# Editing an antibody Fv against a DUF1330 domain-containing protein

Target, a DUF1330 domain-containing protein (residues unprefixed): MSAYIIFDIEVHDQRGYEEYRRLGAPTLATYGGRFLVRGGEAHTIEGSWSPKRVIVLEFDSISQARAWHQSAEYQAAREIRDRTAHSVGIIVQGT

Starting binder (heavy chain H:, light chain L:, each numbered sequentially): VH: QVQLQESGAELMKPGASVKLSCKTSGYDILDYPIEWLKQRPGHGLEWVGEIDPELKTTKYNEKFKGRATFTADTSSNMAYMQLSSLTTEDSAIYYCARLKELTIFGLGYWGQGTSVTVSS VL: DIVMTQSPSSLSVSAGEKVTLSCKSSQSLYNSDFKENLLAWYQQKPGQAPKLLIYGASTRDSGVPDRFTGSGSGTDFTLTISSVQAEDLAVYYCQNFFETPYTFGAGTKLELK

Folding the sequences together gives this model.
């Protein structure tokens, strides 16, 4: 069963975030990660959540999703993201 | 196989607007920005700007700001450049181009170029 | 804007000779996050789109012959062709990728005698 990583990202340094994407996006393939949502237009349907940049990634398992997130190569890219954006994220088990 | 295919030659009058297209294939247009370039005879290459379809951002060379507009239609894998208030100095070949890879800082894929001629 | 200065503007050489093309930037092109100089070299033959030769100042693109060598760092860069062949007749451009606008040099035209 697939697993998902969901990010909501508020970018405050556009140039630095572009560097994060250049380094981070290529790290997905080794772990079988695939984009389902890449900052697509988001519409609030309930509550007061105001999403900024929503990313949804699909993996074959929670183990693969966690392995990608904890990988040295992704964590190196994440250091750039952490200084250029605010991010929240979760891993969700699919059905 | 990554390909960028540009629209055909344009013959324009001063003051008009032109819209050039760049059809991408062999990759998801959301994966890379599209760069636009101008080449006049005897003037070399000039960066016009870029559109990033994923981040929904545009960057323009100041020389073209206000006259150049970039758009993209991600469902059809199309990028566009509109250039308004044309003068004879806008007569050039215009290219769309893409990075070789995200971690490679070099334009590895180029369209064939669109010739724009502006004459009175 | 980063100014890219290429020299010479043109040169004529005999086949088999070594040539060295200069590209100088008005500021350093070194990016500390990528740990490389963000400079590219292109070859443009008549009637064709430019072709990427070198990126990162010194890395050959796939399929580019070994006779093409990029070198330099900071603000001073060179493209060397160790043994010029007839097919190398072209204009050569360098490009800044350090920051927008991603400016080009004016080009060096290589002609064979």
């Amino acid at each position: 069963m697939s697993a998902y990583i969901i990010f909501d990202i508020e970018v405050h340094d556009q140039r630095g975030y572009e560097e994060y994407r250049r380094l981070g996006a290529p790290t997905l393939a080794t772990y079988g990660g695939r984009f389902l949502v890449r900052g697509g237009e988001a519409h609030t349907i309930e509550g007061s959540w105001s999403p900024k940049r929503v990313i949804v990634l699909e993996f074959d398992s929670i183990s693969q999703a966690r392995a990608w997130h904890q990988s040295a190569e992704y964590q190196a890219a994440r250091e750039i993201r952490d200084r250029t954006a605010h991010s929240v994220g979760i891993i969700v088990q699919g059905t | 196989q990554v390909q960028l295919q540009e629209s055909g030659a344009e013959l324009m009058k001063p003051g008009a607007s032109v819209k050039l297209s760049c059809k991408t294939s062999g990759y998801d247009i959301l994966d890379y920005p599209i760069e636009w370039l101008k080449q006049r005879p005897g003037h070399g290459l000039e960066w016009v700007g870029e559109i990033d379809p994923e981040l929904k951002t545009t960057k323009y060379n100041e020389k073209f700001k206000g006259r150049a507009t970039f758009t993209a239609d991600t469902s059809s894998n199309m990028a566009y450049m509109q250039l308004s208030s044309l003068t004879t100095e806008d007569s050039a070949i215009y290219y769309c181009a893409r990075l070789k890879e995200l971690t490679i800082f070099g334009l590895g894929y180029w369209g064939q170029g669109t010739s724009v001629t502006v004459s009175s | 804007d980063i100014v890219m200065t290429q020299s010479p503007s043109s040169l004529s050489v005999s086949a088999g000779e070594k040539v060295t093309l200069s590209c100088k930037s008005s500021q350093s092109l070194y990016n500390s996050d990528f740990k490389e100089n963000l400079l590219a070299w292109y070859q443009q033959k008549p009637g064709q789109a430019p072709k990427l030769l070198i990126y990162g100042a010194s890395t050959r693109d796939s399929g580019v012959p070994d006779r093409f060598t990029g070198s330099g760092s900071g603000t001073d860069f060179t493209l060397t062709i160790s043994s010029v062949q007839a097919e190398d007749l072209a204009v050569y451009y360098c490009q800044n990728f350090f920051e927008t606008p991603y400016t080009f040099g004016a080009g060096t035209k290589l002609e064979l005698k």

All structures and changes in binding here are predictions, not measurements.

## H:Asp52Lys and H:Lys59Arg

Does the variant with H:Asp52Lys and H:Lys59Arg bind more tightly or more loosely than the start?

Result: Far more loosely, by prediction. Originally H:Asp52 forms a salt bridge with Arg21, and H:Lys59 with Glu18. The variant cannot be placed reliably on the target. Lysine facing Arg21 plausibly causes repulsion, but neither edit is tested alone.

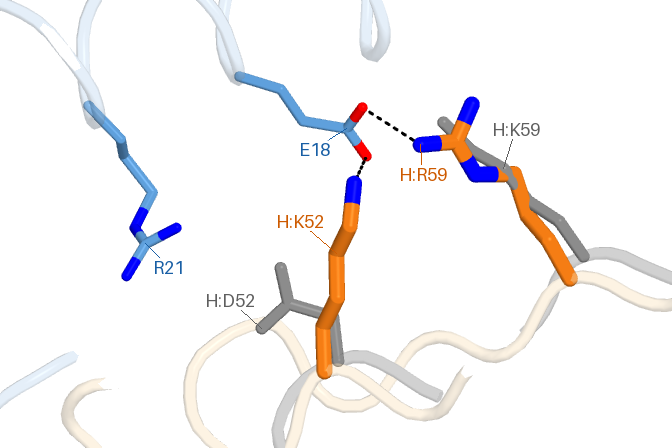
H:Asp52Lys and H:Lys59Arg near Glu18 and Arg21, with old side chains gray, new ones orange and target residues blue. Only one of the repeated predictions is pictured each time, with dashes for its possible hydrogen bonds; a bond that most other predictions lack is treated as absent in the text.

## H:Leu30Gln and H:Thr103Glu

With H:Leu30Gln and H:Thr103Glu, does the binder become more or less sticky?

Result: Less sticky, in the model. H:Leu30 rests against Arg38, which glutamine only grazes. H:Glu103 presses on Pro26, where threonine made little contact. Elsewhere, H:Glu54 gains a salt bridge with Arg38, but H:Leu102 loses its backbone hydrogen bond to Arg22 and L:Asp33 its packing against Glu19. The losses may outweigh the gains.

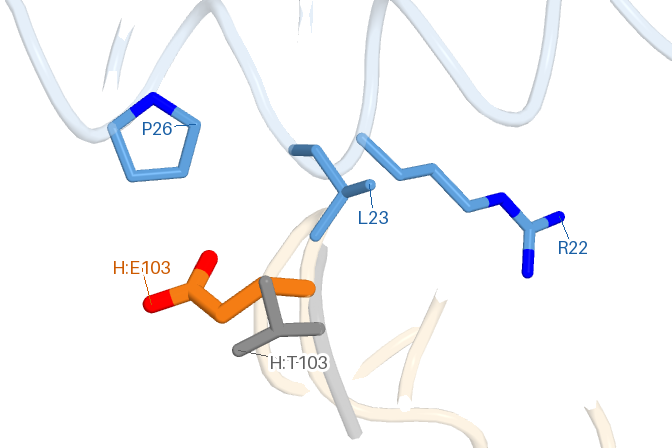
H:Thr103Glu beside target Arg22, Leu23 and Pro26.

## L:Phe34Lys

Should I be worried or hopeful about L:Phe34Lys?

Result: Worried, as binding is predicted to worsen greatly. The phenyl ring lies against Glu19, Arg22 and Leu23, and with lysine no dependable pose emerges. Even charged residues offer hydrocarbon stems for packing, and these seem to form a niche suited to a plain, flat ring.

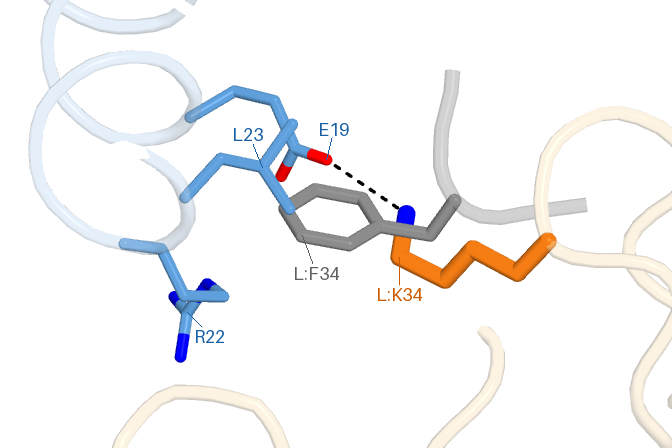
L:Phe34Lys beside target Glu19, Arg22 and Leu23.

## L:Asp33Asn

Consider L:Asp33Asn. Does it raise, lower or preserve binding?

Result: It raises predicted binding, and this variant replaces the start as the best design so far. Aspartate forms a salt bridge with Arg83 but sits close to the equally negative Glu19. Asparagine hydrogen-bonds to both and stays against Ile80. Removing the repulsion likely outweighs losing the salt bridge and, elsewhere, the backbone hydrogen bond from H:Leu102 to Arg22.

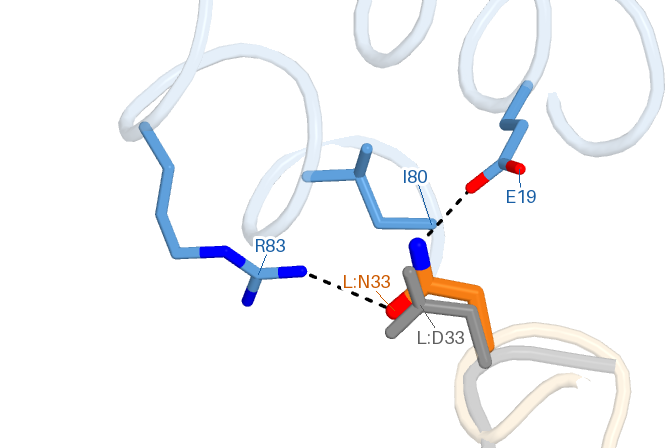
L:Asp33Asn among target Glu19, Ile80 and Arg83.

## H:Leu30Gln, H:Pro33Val and H:Leu102Arg

Relative to the best design so far, do H:Leu30Gln, H:Pro33Val and H:Leu102Arg make a tighter or looser binder?

Result: Looser, as computed. H:Gln30 keeps the contact with Arg38 and H:Val33 gains one with Glu18, but H:Arg102 gives up leucine's packing against Arg22 and Pro26. The binder shifts, gaining hydrogen bonds to Gln14, Arg21 and Arg22 while losing further packing and the salt bridge from H:Lys59 to Glu18. A positive charge near Arg22 may contribute.

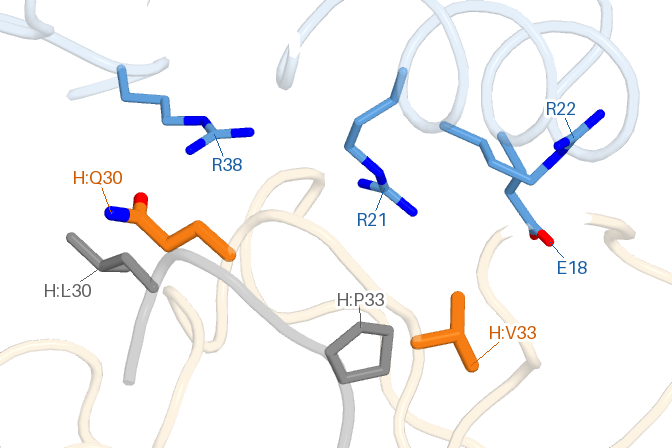
H:Leu30Gln and H:Pro33Val with target Glu18, Arg21, Arg22 and Arg38.

## H:Leu30Ile

A quick check on H:Leu30Ile: gain, loss or wash?

Result: A predicted wash, so the edit is not kept. Isoleucine leans on Arg38 as leucine does, suggesting that either branched hydrophobic shape serves here.

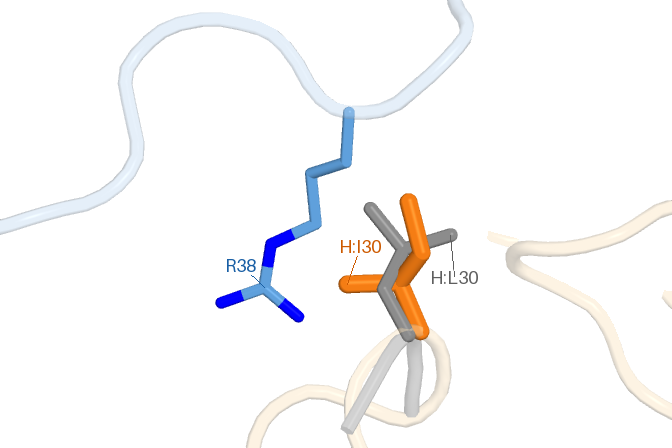
H:Leu30Ile beside target Arg38.

## L:Phe34Tyr

Does the L:Phe34Tyr variant bind more tightly or more loosely than the best design so far?

Result: Far more loosely, the model predicts. Tyrosine adds only a hydroxyl to the ring lying against Glu19, Arg22 and Leu23, yet the pose becomes uncertain. Being aromatic is apparently not enough: the niche may lack room or a partner for a polar tip.

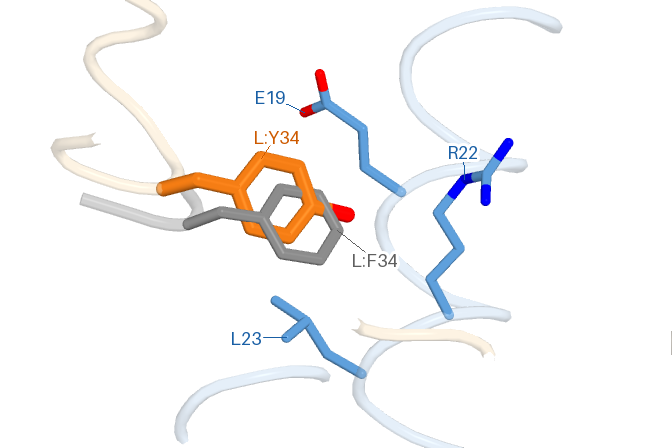
L:Phe34Tyr beside target Glu19, Arg22 and Leu23.

## H:Leu55Glu, H:Leu99Tyr and H:Leu102Asp

With H:Leu55Glu, H:Leu99Tyr and H:Leu102Asp, does the binder become more or less sticky?

Result: Much less sticky, by prediction. Beforehand, H:Leu55 covers Tyr17, Glu18 and Arg21, H:Leu102 covers Arg22 and Pro26, and H:Leu99 just brushes Arg22. The variant has no trustworthy pose. Turning two packing leucines into acids, which are costly to bury, could be responsible, as could the bulkier tyrosine.

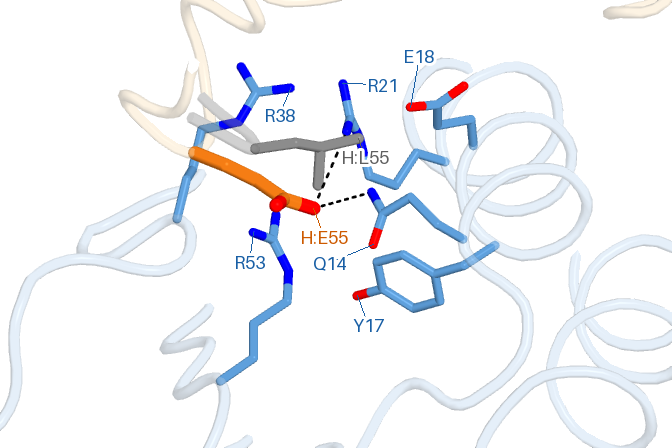
H:Leu55Glu with target residues including Tyr17, Glu18 and Arg21.

## H:Leu30Ile and L:Phe97Leu

Should I be worried or hopeful about H:Leu30Ile with L:Phe97Leu?

Result: Neither, since predicted binding stays about the same, and the pair is not kept. H:Ile30 maintains the packing against Arg38 and adds a backbone hydrogen bond to Arg21, without evident benefit. Neither L:Phe97 nor L:Leu97 makes lasting contact with the target.

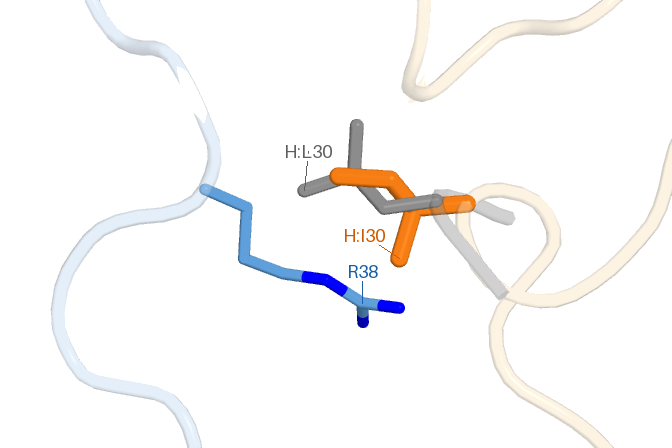
H:Leu30Ile next to target Arg38.

## H:Phe105Pro and L:Glu99Asp

Consider H:Phe105Pro with L:Glu99Asp. Do they raise, lower or preserve binding?

Result: They raise predicted binding, and both are carried forward. L:Glu99 hardly meets Arg15 in the preceding design, whereas the shorter aspartate forms a salt bridge with it. Proline surrenders most of phenylalanine's contact with Arg22, and H:Leu55 comes off Arg21. A better-placed charge or a stiffer loop could explain the gain, but neither edit is isolated.

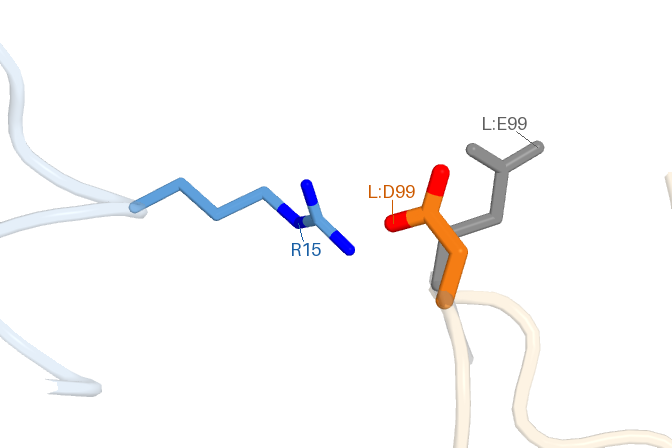
L:Glu99Asp beside target Arg15.

## H:Leu30Ile, L:Phe97Leu and L:Phe98Tyr

Relative to the best design so far, do H:Leu30Ile, L:Phe97Leu and L:Phe98Tyr make a tighter or looser binder?

Result: Tighter, as modelled, and all three are kept. H:Ile30 still meets Arg38, L:Leu97 has no stable target contact, and L:Tyr98 retains the backbone hydrogen bond to Arg15. These unchanged contacts do not explain the gain, though H:Leu55 does return to Arg21. The first two edits were neutral earlier, which hints at the tyrosine, but that was in a different background.

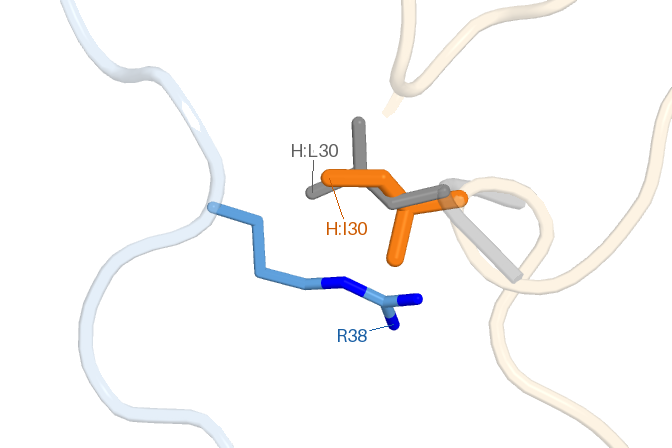
H:Leu30Ile with target Arg38.

## H:Ile30Leu, H:Pro53Leu and H:Thr103Val

A quick check on H:Ile30Leu, H:Pro53Leu and H:Thr103Val: gain, loss or wash?

Result: A large predicted loss. H:Leu30 stays against Arg38. H:Thr103 by now rests on Leu23 and Pro26, and valine keeps only Leu23. Neither H:Pro53 nor its replacement holds the target, but neighbouring H:Glu54 loses its salt bridge with Arg38. The proline may shape the loop that presents this acid.

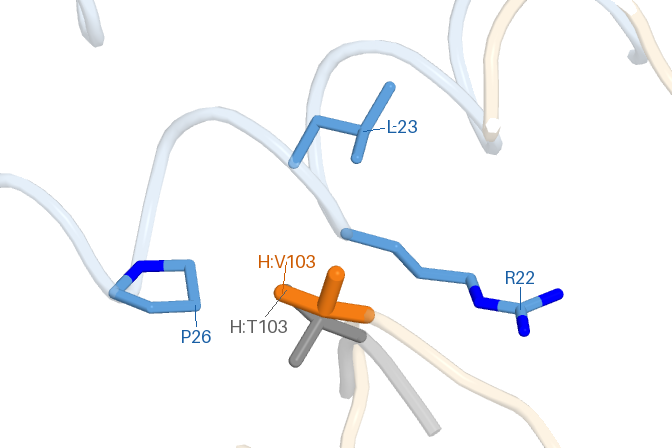
H:Thr103Val beside target Arg22, Leu23 and Pro26.

## H:Leu102Asp

Does the H:Leu102Asp variant bind more tightly or more loosely than the best design so far?

Result: More loosely, by prediction. Aspartate keeps the backbone hydrogen bond to Arg22 but loses the packing against Arg22 and Pro26, and forms no salt bridge in return. Elsewhere, contacts with Arg53 grow, but H:Ile30 leaves Arg38 and H:Asp52 nears the like-charged Glu18. Leucine's particular fit seems more useful here than an opposite charge.

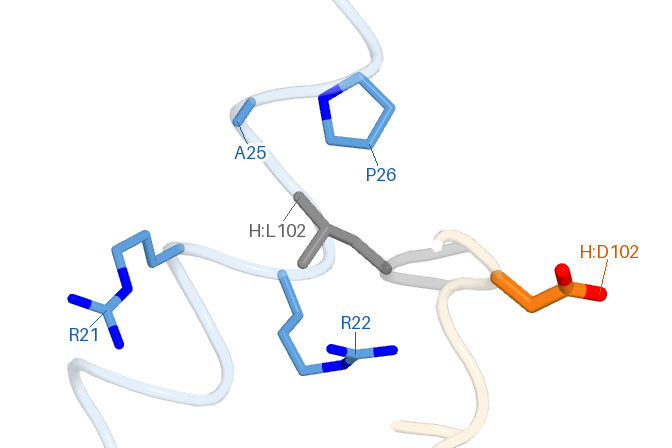
H:Leu102Asp with target Arg21, Arg22, Ala25 and Pro26.

## H:Leu102Ile

With H:Leu102Ile, does the binder become more or less sticky?

Result: Much less sticky, in the model. Isoleucine retains both the backbone hydrogen bond to Arg22 and the packing against Arg22 and Pro26, while H:Glu54 gains packing against Arg21. The contacts do not explain the drop. Branching closer to the backbone may strain the loop.

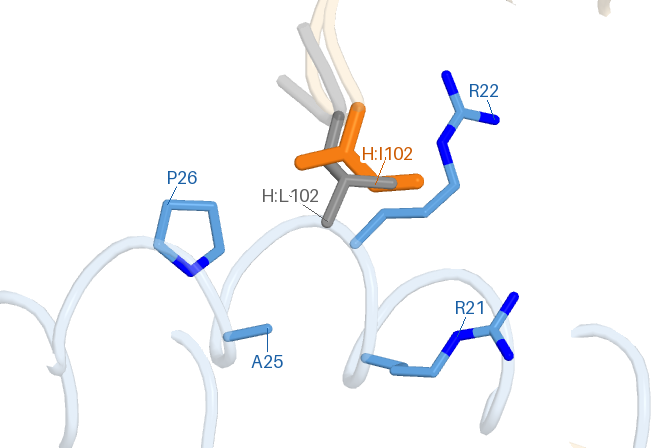
H:Leu102Ile with target Arg21, Arg22, Ala25 and Pro26.

## H:Asp52Glu, H:Leu55Asn and L:Phe34Leu

Should I be worried or hopeful about H:Asp52Glu, H:Leu55Asn and L:Phe34Leu?

Result: Worried, as binding is expected to weaken sharply. The edits lengthen the acid paired with Arg21, put a polar group where leucine covered Tyr17, Glu18 and Arg21, and remove the ring beside Glu19, Arg22 and Leu23. No reliable pose remains, and any of the three could be responsible.

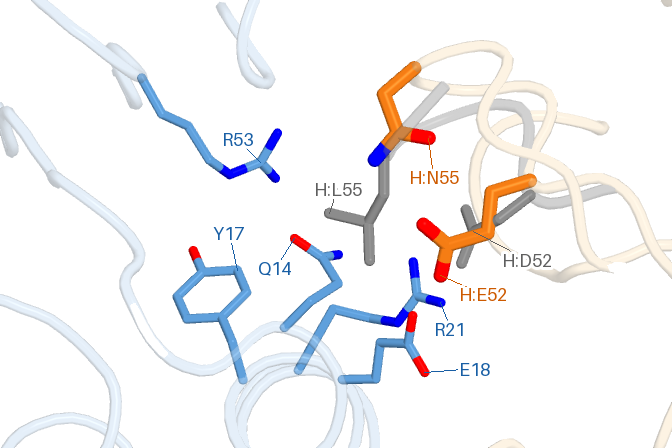
H:Leu55Asn and H:Asp52Glu laid onto the earlier design's pose, near target Tyr17, Glu18 and Arg21.

## H:Asp31Tyr and L:Tyr98Asp

Consider H:Asp31Tyr with L:Tyr98Asp. Do they raise, lower or preserve binding?

Result: They greatly lower predicted binding. H:Tyr31 trades a salt bridge with Arg38 for packing. L:Asp98 keeps the backbone hydrogen bond to Arg15 and adds a salt bridge with it, but brings negative charge close to Glu19. That repulsion, the lost bridge to Arg38, or both may outweigh the new pairing.

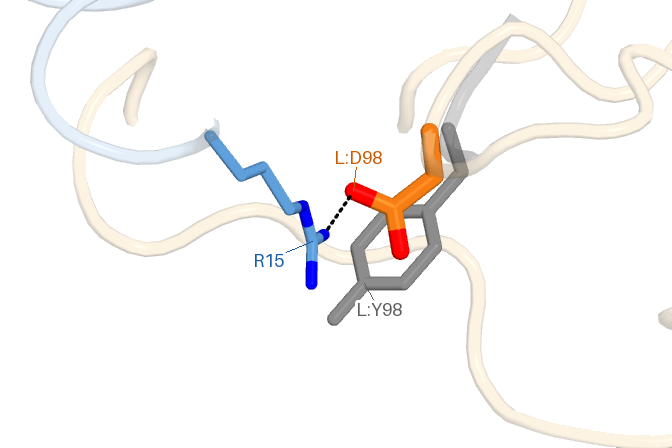
L:Tyr98Asp beside target Arg15.

## L:Phe34Lys in the updated design

Relative to the best design so far, does L:Phe34Lys now make a tighter or looser binder?

Result: Far looser, as computed. Replacing the ring that meets Glu19, Arg22 and Leu23 again leaves the pose unresolved. The edits kept along the way apparently cannot compensate.

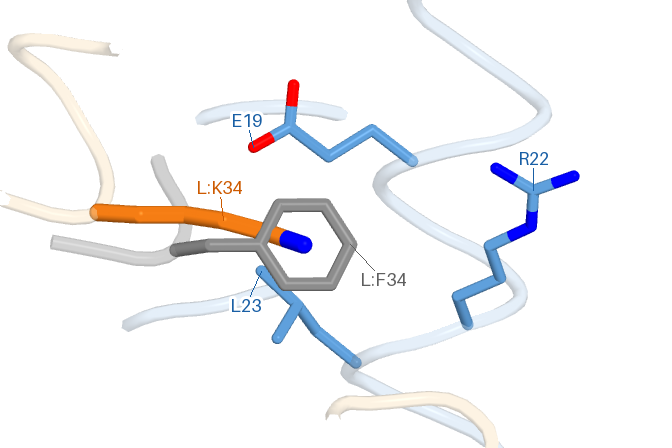
L:Phe34Lys with target Glu19, Arg22 and Leu23.

## Which design comes out best?

The best design carries H:Leu30Ile, H:Phe105Pro, L:Asp33Asn, L:Phe97Leu, L:Phe98Tyr and L:Glu99Asp. It is predicted to bind far better than the start, with a confidently modelled interface.

Final binder: VH: QVQLQESGAELMKPGASVKLSCKTSGYDIIDYPIEWLKQRPGHGLEWVGEIDPELKTTKYNEKFKGRATFTADTSSNMAYMQLSSLTTEDSAIYYCARLKELTIPGLGYWGQGTSVTVSS VL: DIVMTQSPSSLSVSAGEKVTLSCKSSQSLYNSNFKENLLAWYQQKPGQAPKLLIYGASTRDSGVPDRFTGSGSGTDFTLTISSVQAEDLAVYYCQNLYDTPYTFGAGTKLELK

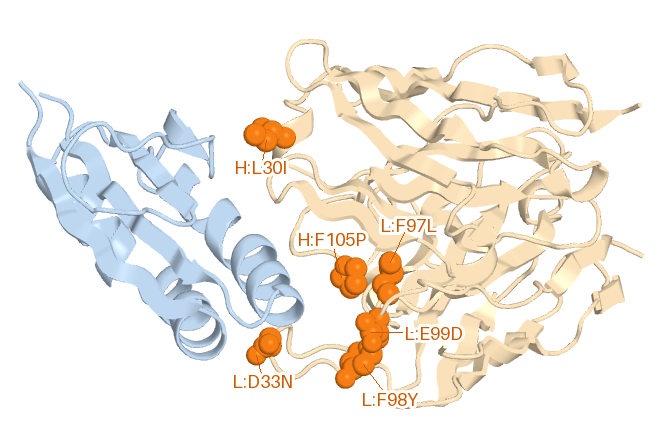
The final complex, with the target pale blue, the binder pale orange and side chains that differ from the start as orange spheres.

## What does this target want from a binder?

The predictions favor acids facing the target's arginines: H:Asp31 at Arg38, H:Asp52 at Arg21, H:Glu54 among Arg21, Arg38 and Arg53, and L:Asp99 at Arg15. H:Lys59 supplies the opposite charge for Glu18. Near Glu19 they favor neutral hydrogen-bonding groups, as in L:Asn31 and L:Asn33.

They also favor specific hydrophobic shapes along the target's helix, most clearly phenylalanine at L:34 and leucine at H:102, both against Arg22. H:Leu55 and H:Thr103 add packing, though they are only changed alongside other edits. H:30 accepts leucine or isoleucine.

The predictions argue against acids near Glu19, charged replacements for the helix-packing residues, and even the mild-looking L:Phe34Tyr and H:Leu102Ile. Less certainly, since the evidence comes from combined edits, they disfavor positive charges facing Arg21 or Arg22 and the loss of H:Pro53.